Biochemist: The target is a DUF3237 domain-containing protein from Hyphomonas.

Target sequence: MKKIYDLAVTLAQDPAQVTDAQALTLDDTRPGFGFKGVYGLFGSDEWWGNLKAGRIPTVIYEGEIESLQFEGMHNEGRSFTLRLTDGGSYKYSCVANEKSDMGAYAVGRKVRVTTYSEPMKSGSDLEFVWMVEIDCD

Starting nanobody, numbered sequentially: QVQLQESGGGLVQPGGSLRLSCAASGTIRGILLMGWYRQAPGKERELVASIANTGSTNYAESVEGRFTISRDNVKNTLYLQMNSLKPEDTAMYYCRDLFSGSWGQGTQVTVSS

In silico complex, binder last:
């Protein structure tokens, strides 16, 4: 399988996402905005350690790409349907570290999506993509 | 670092529709959480809609069922489809990475009879 998306690569390409997210967590004047910081500041060594150790809730979805679709009323978003090996399905946005890797999303290919869930200061838990791997050969 | 430019605002009657676009000067493919804020005169900016890198969406209660957010990671564009517009939707609308500290100029939406 080829890694099409890796959060670590994304954050290395755009370190402002890390520093801005950390600043927002620490900003007590904006209590409804940002990660809560339960597992350490986003993207810090502590946070990565907690993610890799499984202390941040993580789910691995494995299956095949069943369909590709556009989203929105004018077909402008791009998503795929993951058909799980047990018969369930989930829909995800097509993400990639490189524009050329967007072509890896094709019907019938095996795919693995790894997600994590993190509390927001607003009180909700949000799910984010950690990794997407696609069998391109 | 990614610069975002809003467009698609305008004047519309109540019940009308508009589609806002947010063009990026660079890639948005890796941005964890993007969204639209709005600010009415004399009010604080409020989150209208967000979309995570999973494609999962969240909406302010006041717009749920009427607005639809989407992102196109190939075209590097974020969209907000606004239907059934009301006078209280009148505001300057801003797109952004929800963790960013900087704001663009926005696009004005005016709903009046």
């Amino acid at each position: 399988m080829k890694k099409i998306y890796d959060l670590a690569v994304t954050l290395a390409q755009d370190p402002a996402q890390v520093t801005d997210a950390q600043a927002l967590t620490l900003d007590d004047t904006r209590p409804g905005f940002g990660f809560k910081g339960v597992y350490g500041l986003f993207g810090s060594d502590e946070w990565w350690g907690n993610l890799k150790a499984g202390r941040i809730p993580t789910v691995i979805y494995e299956g095949e790409i069943e369909s590709l679709q556009f989203e929105g009323m004018h077909n402008e978003g791009r998503s795929f349907t993951l058909r799980l090996t047990d018969g369930g399905s989930y829909k995800y946005s097509c993400v990639a570290n490189e524009k050329s890797d967007m072509g890896a999303y094709a019907v019938g290919r095996k795919v693995r999506v790894t997600t994590y869930s993190e509390p927001m200061k607003s009180g909700s838990d949000l799910e984010f993509v950690w990794m997407v791997e696609i069998d391109c050969d | 670092q990614v610069q975002l430019q809003e467009s698609g605002g305008g004047l519309v009657q109540p019940g009308g529709s508009l589609r806002l676009s947010c063009a990026a000067s660079g890639t948005i493919r890796g941005i964890l959480l993007m969204g639209w804020y709005r600010q009415a005169p004399g009010k604080e900016r409020e989150l209208v809609a967000s979309i995570a890198n999973t494609g999962s969406t969240n909406y302010a209660e006041s717009v749920e069922g009427r607005f639809t957010i989407s992102r196109d990671n190939v075209k590097n564009t974020l969209y907000l489809q606004m239907n059934s517009l009301k006078p209280e939707d009148t505001a300057m609308y801003y797109c952004r990475d929800l963790f960013s500290g900087s704001w663009g100029q926005g696009t004005q939406v005016t709903v009046s009879s």

Structural biologist: The structures and outcomes we discuss are a model's predictions, plausible but never verified by measurement.

Biochemist: The first candidate is R29S, in the binder's CDR1, where Arg29 packs against target Ala96, Glu98 and Lys99. Is binding tightened or loosened?

Structural biologist: Tightened, by the look of the prediction. Ser29 sits against target Val95 and Ala96 and hydrogen-bonds to the Ala96 backbone, which a short polar side chain can probably reach more easily. This becomes the parent sequence.

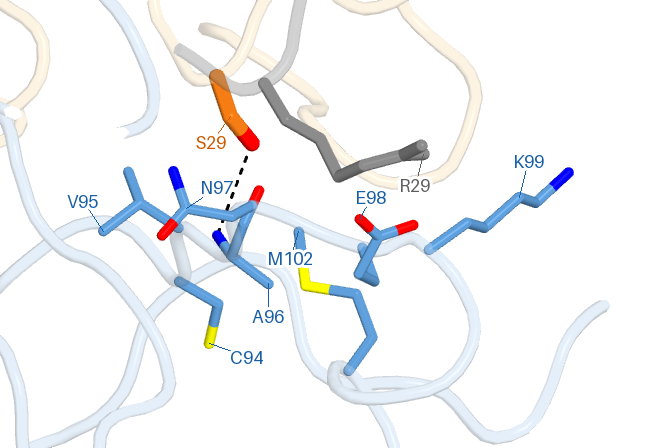
R29S near target Val95, Ala96 and Lys99, with the old side chain gray, the new one orange and target residues blue. Each close-up shows one of several predicted models, with close polar atoms joined by dashes; the text counts only contacts that most of the models share.

Biochemist: Next is L32G+A52D+T54K+L98G. Leu32 touches target Gln17, Phe35, Phe42 and Phe128. In CDR2, Ala52 meets target Phe128, while Thr54 lies against Tyr92 and Glu127 through Val129 and pairs backbones with Ser93. Leu98, in CDR3, grazes target Leu24. Is this a poorer binder than the parent sequence?

Structural biologist: Yes, it is predicted to be far poorer. The binder shifts, and although Lys54 forms a salt bridge with target Glu127, Gly32 has no lasting contact and Asp52 leaves Phe128. Losing that hydrophobic packing probably outweighs the new charge pair.

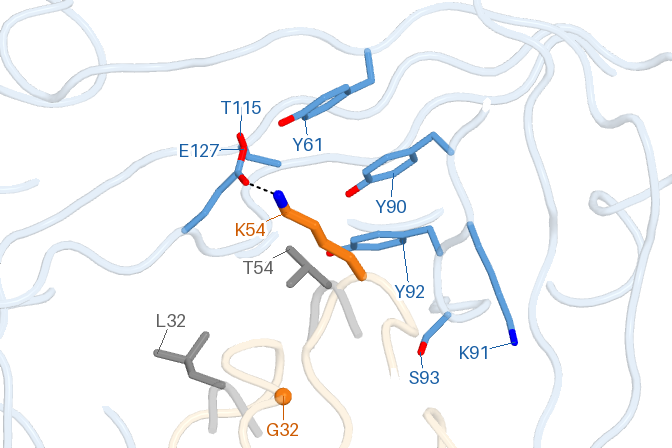
T54K and L32G, with target Tyr92, Ser93 and Glu127.

Biochemist: Take A52G+G55F. Ala52 rests on target Phe128, and Gly55's backbone hydrogen-bonds to Ser93. Would this outcompete the parent sequence?

Structural biologist: No, it is expected to lose heavily, and no reliable binding arrangement emerges. Removing a methyl may leave a gap, or phenylalanine may crowd the target strand.

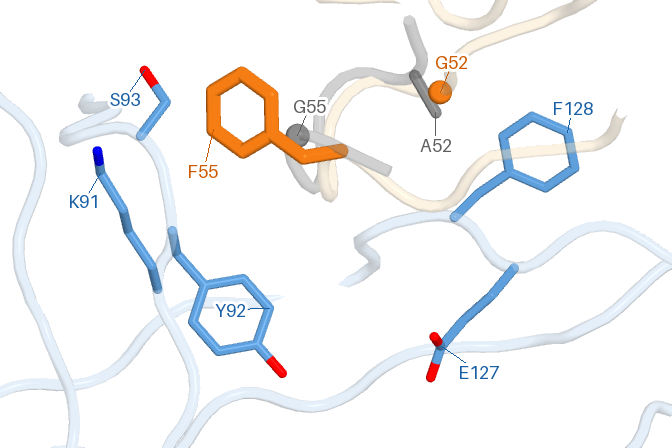
G55F and A52G, with target Tyr92, Ser93 and Phe128.

Biochemist: In L32N+N53L, Leu32 normally contacts the target's phenylalanine cluster, and Asn53 hydrogen-bonds to the backbone of target Val129. Does this make a better or worse binder?

Structural biologist: A much worse one, computationally, with no convincing placement. Both swaps look mismatched: an amide faces aromatic rings, while leucine's side chain cannot hydrogen-bond.

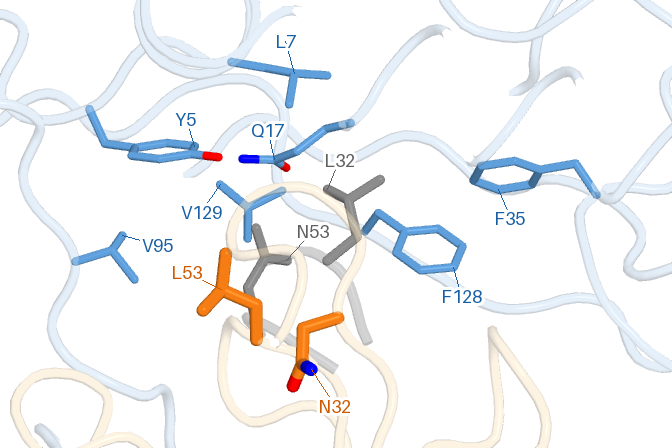
L32N and N53L, with target Phe35, Phe128 and Val129.

Biochemist: Phe99, in CDR3, covers target Ala21, Gly34, Phe35 and Met120. Is F99L tolerated without loss of affinity?

Structural biologist: Yes, predicted affinity is about unchanged. Leu99 keeps only the Phe35 contact, so the ring appears dispensable. The parent sequence keeps Phe99.

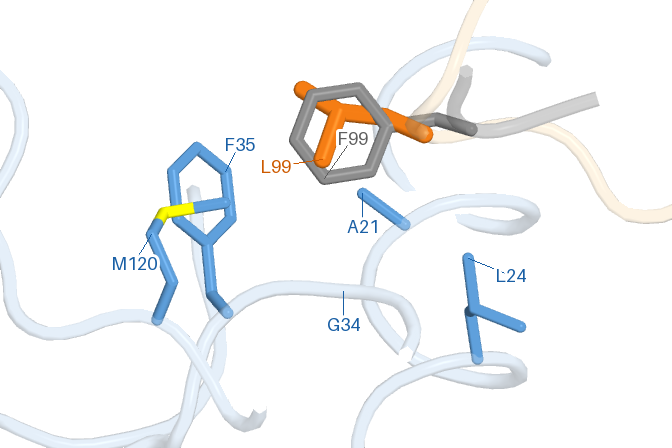
F99L, with target Ala21, Gly34, Phe35 and Met120.

Biochemist: L32H+G55A changes the leucine against the target's phenylalanines and the glycine bonded to its Ser93. Does it strengthen or weaken the complex?

Structural biologist: It greatly weakens the modelled complex. The binder moves, Ala55 meets target Tyr92 and Ser93, and His32 only brushes Gln17. The binder's Ile31 takes over packing against Phe35 and Phe42, apparently without compensating.

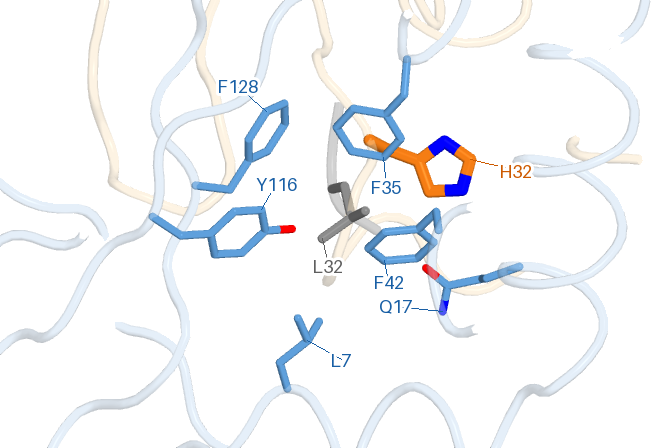
L32H, with target Gln17, Phe35, Phe42 and Phe128.

Biochemist: Now S29R+A52G+N53S+S56T. Ser29 bonds to target Ala96, Ala52 touches Phe128, Asn53 bonds to Val129, and Ser56 has no regular partner. Is binding tightened or loosened?

Structural biologist: Sharply loosened, the prediction suggests, with no dependable pose. Arg29 was compatible with the starting complex, so I suspect the CDR2 changes, particularly shortening residues 52 and 53.

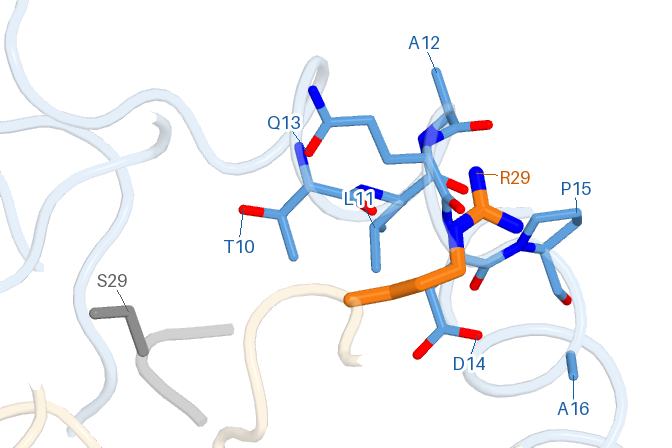
S29R, with the variant laid onto the parent's pose, near target Thr10, Gln13 and Asp14.

Biochemist: What about S29T+I31P? Ser29 sits by target Val95 and Ala96, and Ile31 just reaches Gln17. Is it a poorer binder than the parent sequence?

Structural biologist: Yes, far poorer in the model, which cannot place it confidently. Proline may distort CDR1 next to Leu32, though threonine's extra methyl could also interfere.

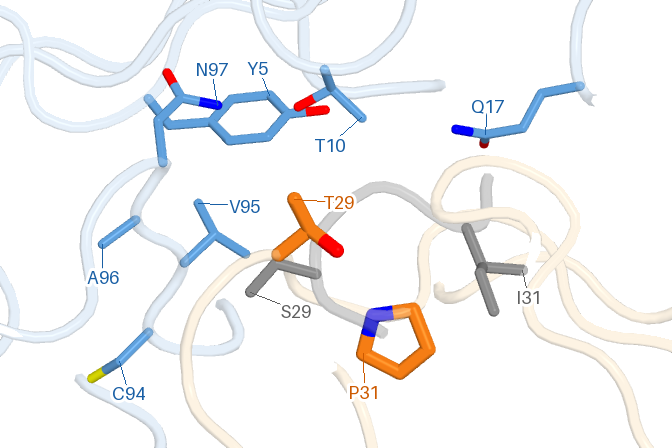
S29T and I31P, with target Gln17, Val95 and Ala96.

Biochemist: L32E alone replaces the leucine touching target Phe35, Phe42 and Phe128. Would it outcompete the parent sequence?

Structural biologist: No, it is predicted to lose badly, without a credible docking position. Here the effect belongs to one mutation. Burying a carboxylate among aromatic rings is probably too costly.

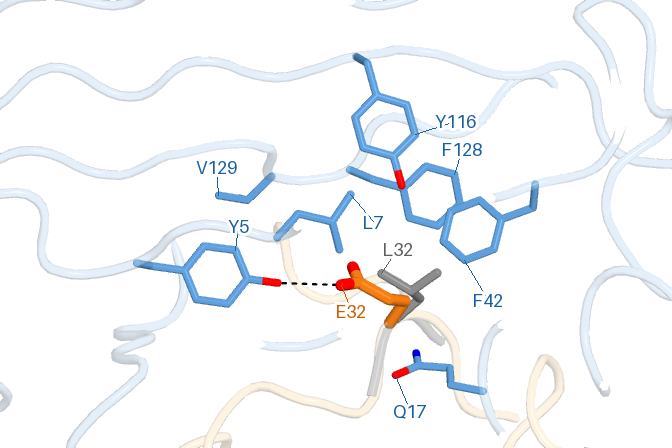
L32E, with target Leu7, Phe42 and Phe128.

Biochemist: Consider S29N+L32Y+L33P+A52V. The old residues contact target Ala96, the phenylalanine cluster, Leu126 and Phe128, respectively. Better or worse?

Structural biologist: Worse, as modelled. The binder repositions, with Asn29 skimming target Thr10 and Gln17. Pro33 still meets Leu126, but Val52 loses Phe128, and Tyr32 hydrogen-bonds to Gln17 instead of packing in the cluster. The larger side chains may not fit.

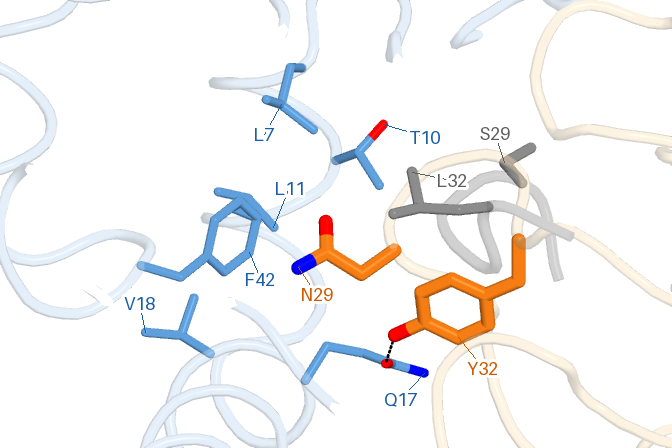
S29N and L32Y, with the old binder laid onto the new pose, near target Thr10, Gln17 and Phe42.

Biochemist: In S29R+G30P, the serine bonds to target Ala96 and the glycine's backbone to Gln17. Is this tolerated without loss of affinity?

Structural biologist: No, much of the predicted affinity is lost, and the placement becomes uncertain. Since the starting design accommodates Arg29, proline is the likelier cause: it restricts the loop and lacks a backbone NH.

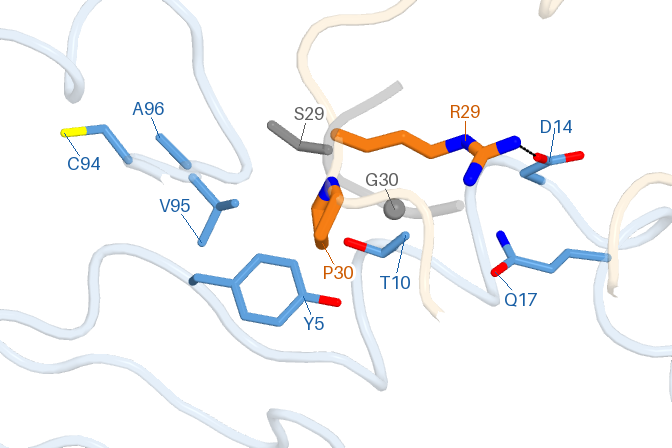
S29R and G30P, with target Thr10, Gln17 and Ala96.

Biochemist: Next comes N53W+T54H+L98Y+F99I. Asn53 and Thr54 engage the target strand around Val129, Leu98 grazes Leu24, and Phe99 covers Phe35 and its neighbours. Does this strengthen or weaken the complex?

Structural biologist: It weakens it severely in the prediction, leaving no trustworthy pose. Bulky rings could disrupt CDR2's close hydrogen bonding, but these four effects cannot be separated.

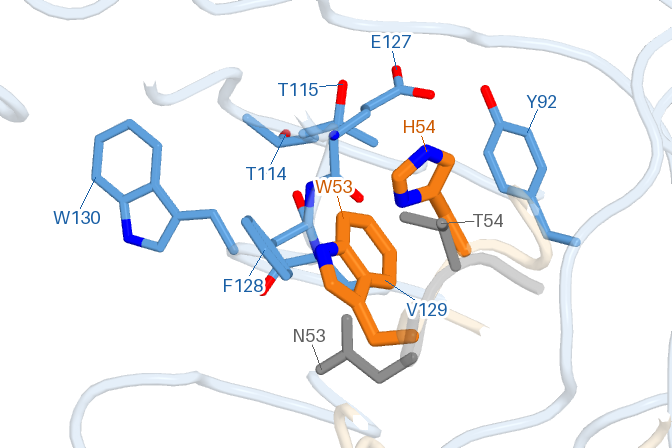
T54H and N53W, with the variant laid onto the parent's pose, near target Tyr92, Glu127 and Val129.

Biochemist: Then G30N+S56G+F99L+G101S. Gly30 bonds to target Gln17, Ser56 lacks a steady partner, Phe99 covers the Phe35 patch, and Gly101 brushes Arg30. Is binding tightened or loosened?

Structural biologist: Tightened, going by the model. Asn30 keeps the backbone bond and adds hydrogen bonds to target Thr10 and Gln13. Leu99 rests on Gly34 and Phe35, while Gly56 and Ser101 make little or no contact. F99L alone was neutral, and Asn30 is a plausible but unproven source of the gain. All four enter the parent sequence.

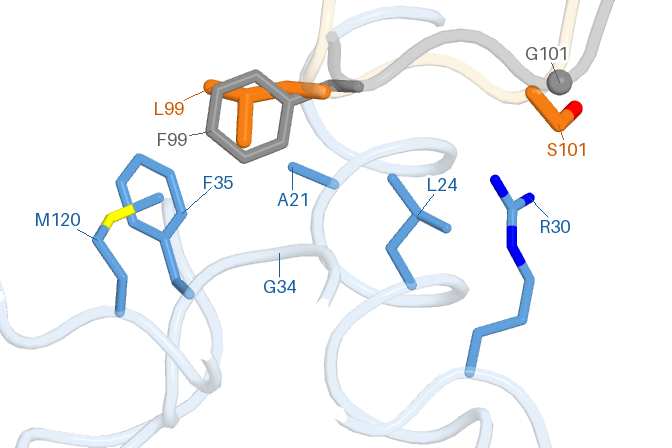
F99L and G101S, with target Arg30, Gly34 and Phe35.

Biochemist: For S29K+R96K, Ser29 contacts target Val95 and Ala96, and the binder's Arg96, in CDR3, lies near the target's likewise positive Arg30. Is this a poorer binder than the parent sequence?

Structural biologist: No, it is predicted to be better. Lys96 packs against target Phe33 and may ease the repulsion. Lys29's backbone bonds to Gln17, while Asn30 gives up its bonds to Thr10 and Gln17 and takes over the one to Ala96. Neither mutation can be credited alone, and both are carried forward.

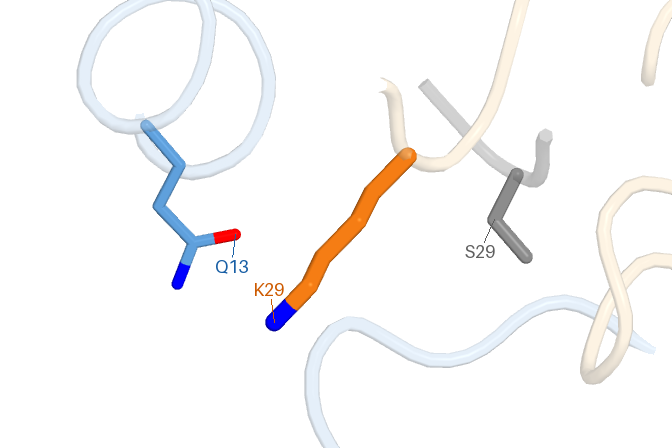
S29K, with the old binder laid onto the new pose, near target Gln13.

Biochemist: Take K29R+N53S+L99F+S101D. Lys29 bonds to target Gln17, Asn53 to Tyr5 and Val129, and Leu99 to Ala21 while touching Gly34 and Phe35. Ser101 skims Leu24 and Arg30. Would this outcompete the parent sequence?

Structural biologist: No, it is expected to lose by a wide margin, with no secure placement. Arg29 and Phe99 both occur in the starting design, which points toward Ser53, perhaps too short for asparagine's bonds, or Asp101.

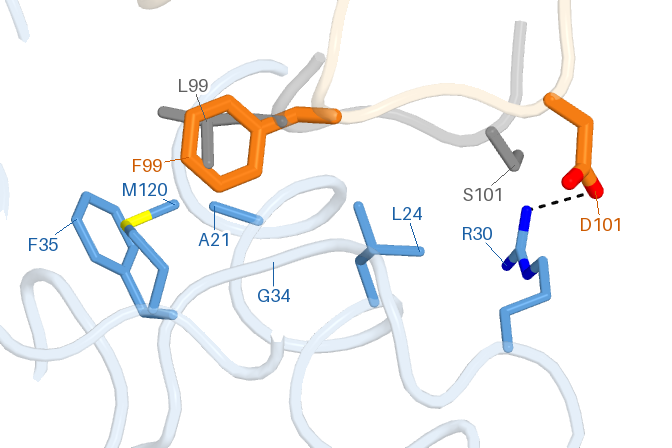
L99F and S101D, with target Ala21, Arg30 and Phe35.

Biochemist: With G55E+L98F, the glycine bonds to target Ser93, and the leucine lightly touches Leu24 and Gly34. Better or worse?

Structural biologist: Far worse by prediction, again without a reliable pose. Every replacement of Gly55 fares badly, suggesting tight space or a backbone shape that needs glycine, although each comes with another mutation.

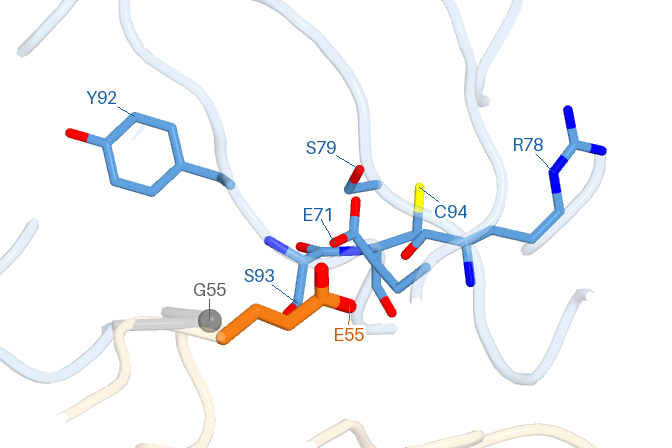
G55E, with the variant laid onto the parent's pose, near target Glu71, Arg78 and Ser93.

Biochemist: Which design comes out best overall?

Structural biologist: The one carrying R29K+G30N+S56G+R96K+F99L+G101S relative to the start. It is predicted to bind far better, with a confidently modelled interface.

Final sequence: QVQLQESGGGLVQPGGSLRLSCAASGTIKNILLMGWYRQAPGKERELVASIANTGGTNYAESVEGRFTISRDNVKNTLYLQMNSLKPEDTAMYYCKDLLSSSWGQGTQVTVSS

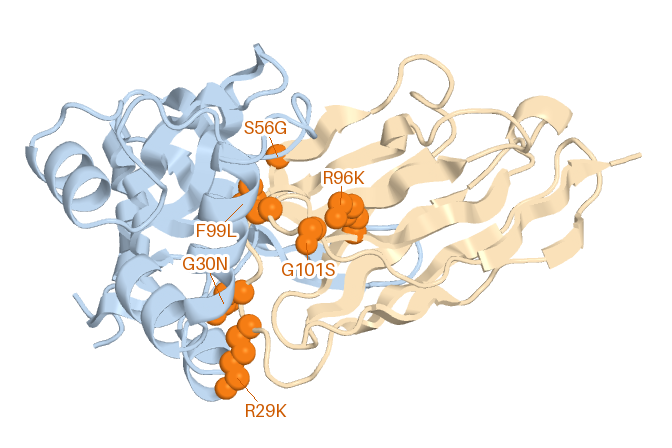
The whole final complex, with the target pale blue, the binder pale orange and side chains that differ from the start as orange spheres.

Biochemist: So what does this target want from a binder?

Structural biologist: The predictions favor a hydrophobic anchor beside closely fitted hydrogen bonds. Keep Leu32 against target Leu7, Phe42 and Phe128, with Leu33 on Leu126. In CDR2, keep small Ala52 on target Phe128, Asn53 bonding to Tyr5 and Val129, and Thr54 and Gly55 bonding through their backbones to Ser93. The framework also participates, with Tyr37 on target Phe33, Arg19 and Ser70 engaging Glu76, and Asn73 bonding to Cys94.

There is more freedom nearby. The predictions favor serine or, together with Lys96, lysine at binder position 29, and the best design has polar Asn30. Position 99 accepts leucine or phenylalanine against target Phe35.

The clearest thing to avoid is a negative charge at binder position 32. Other replacements there, prolines in CDR1 and changes to residues 52 through 55 also look unfavorable, though that evidence comes only from combined mutations.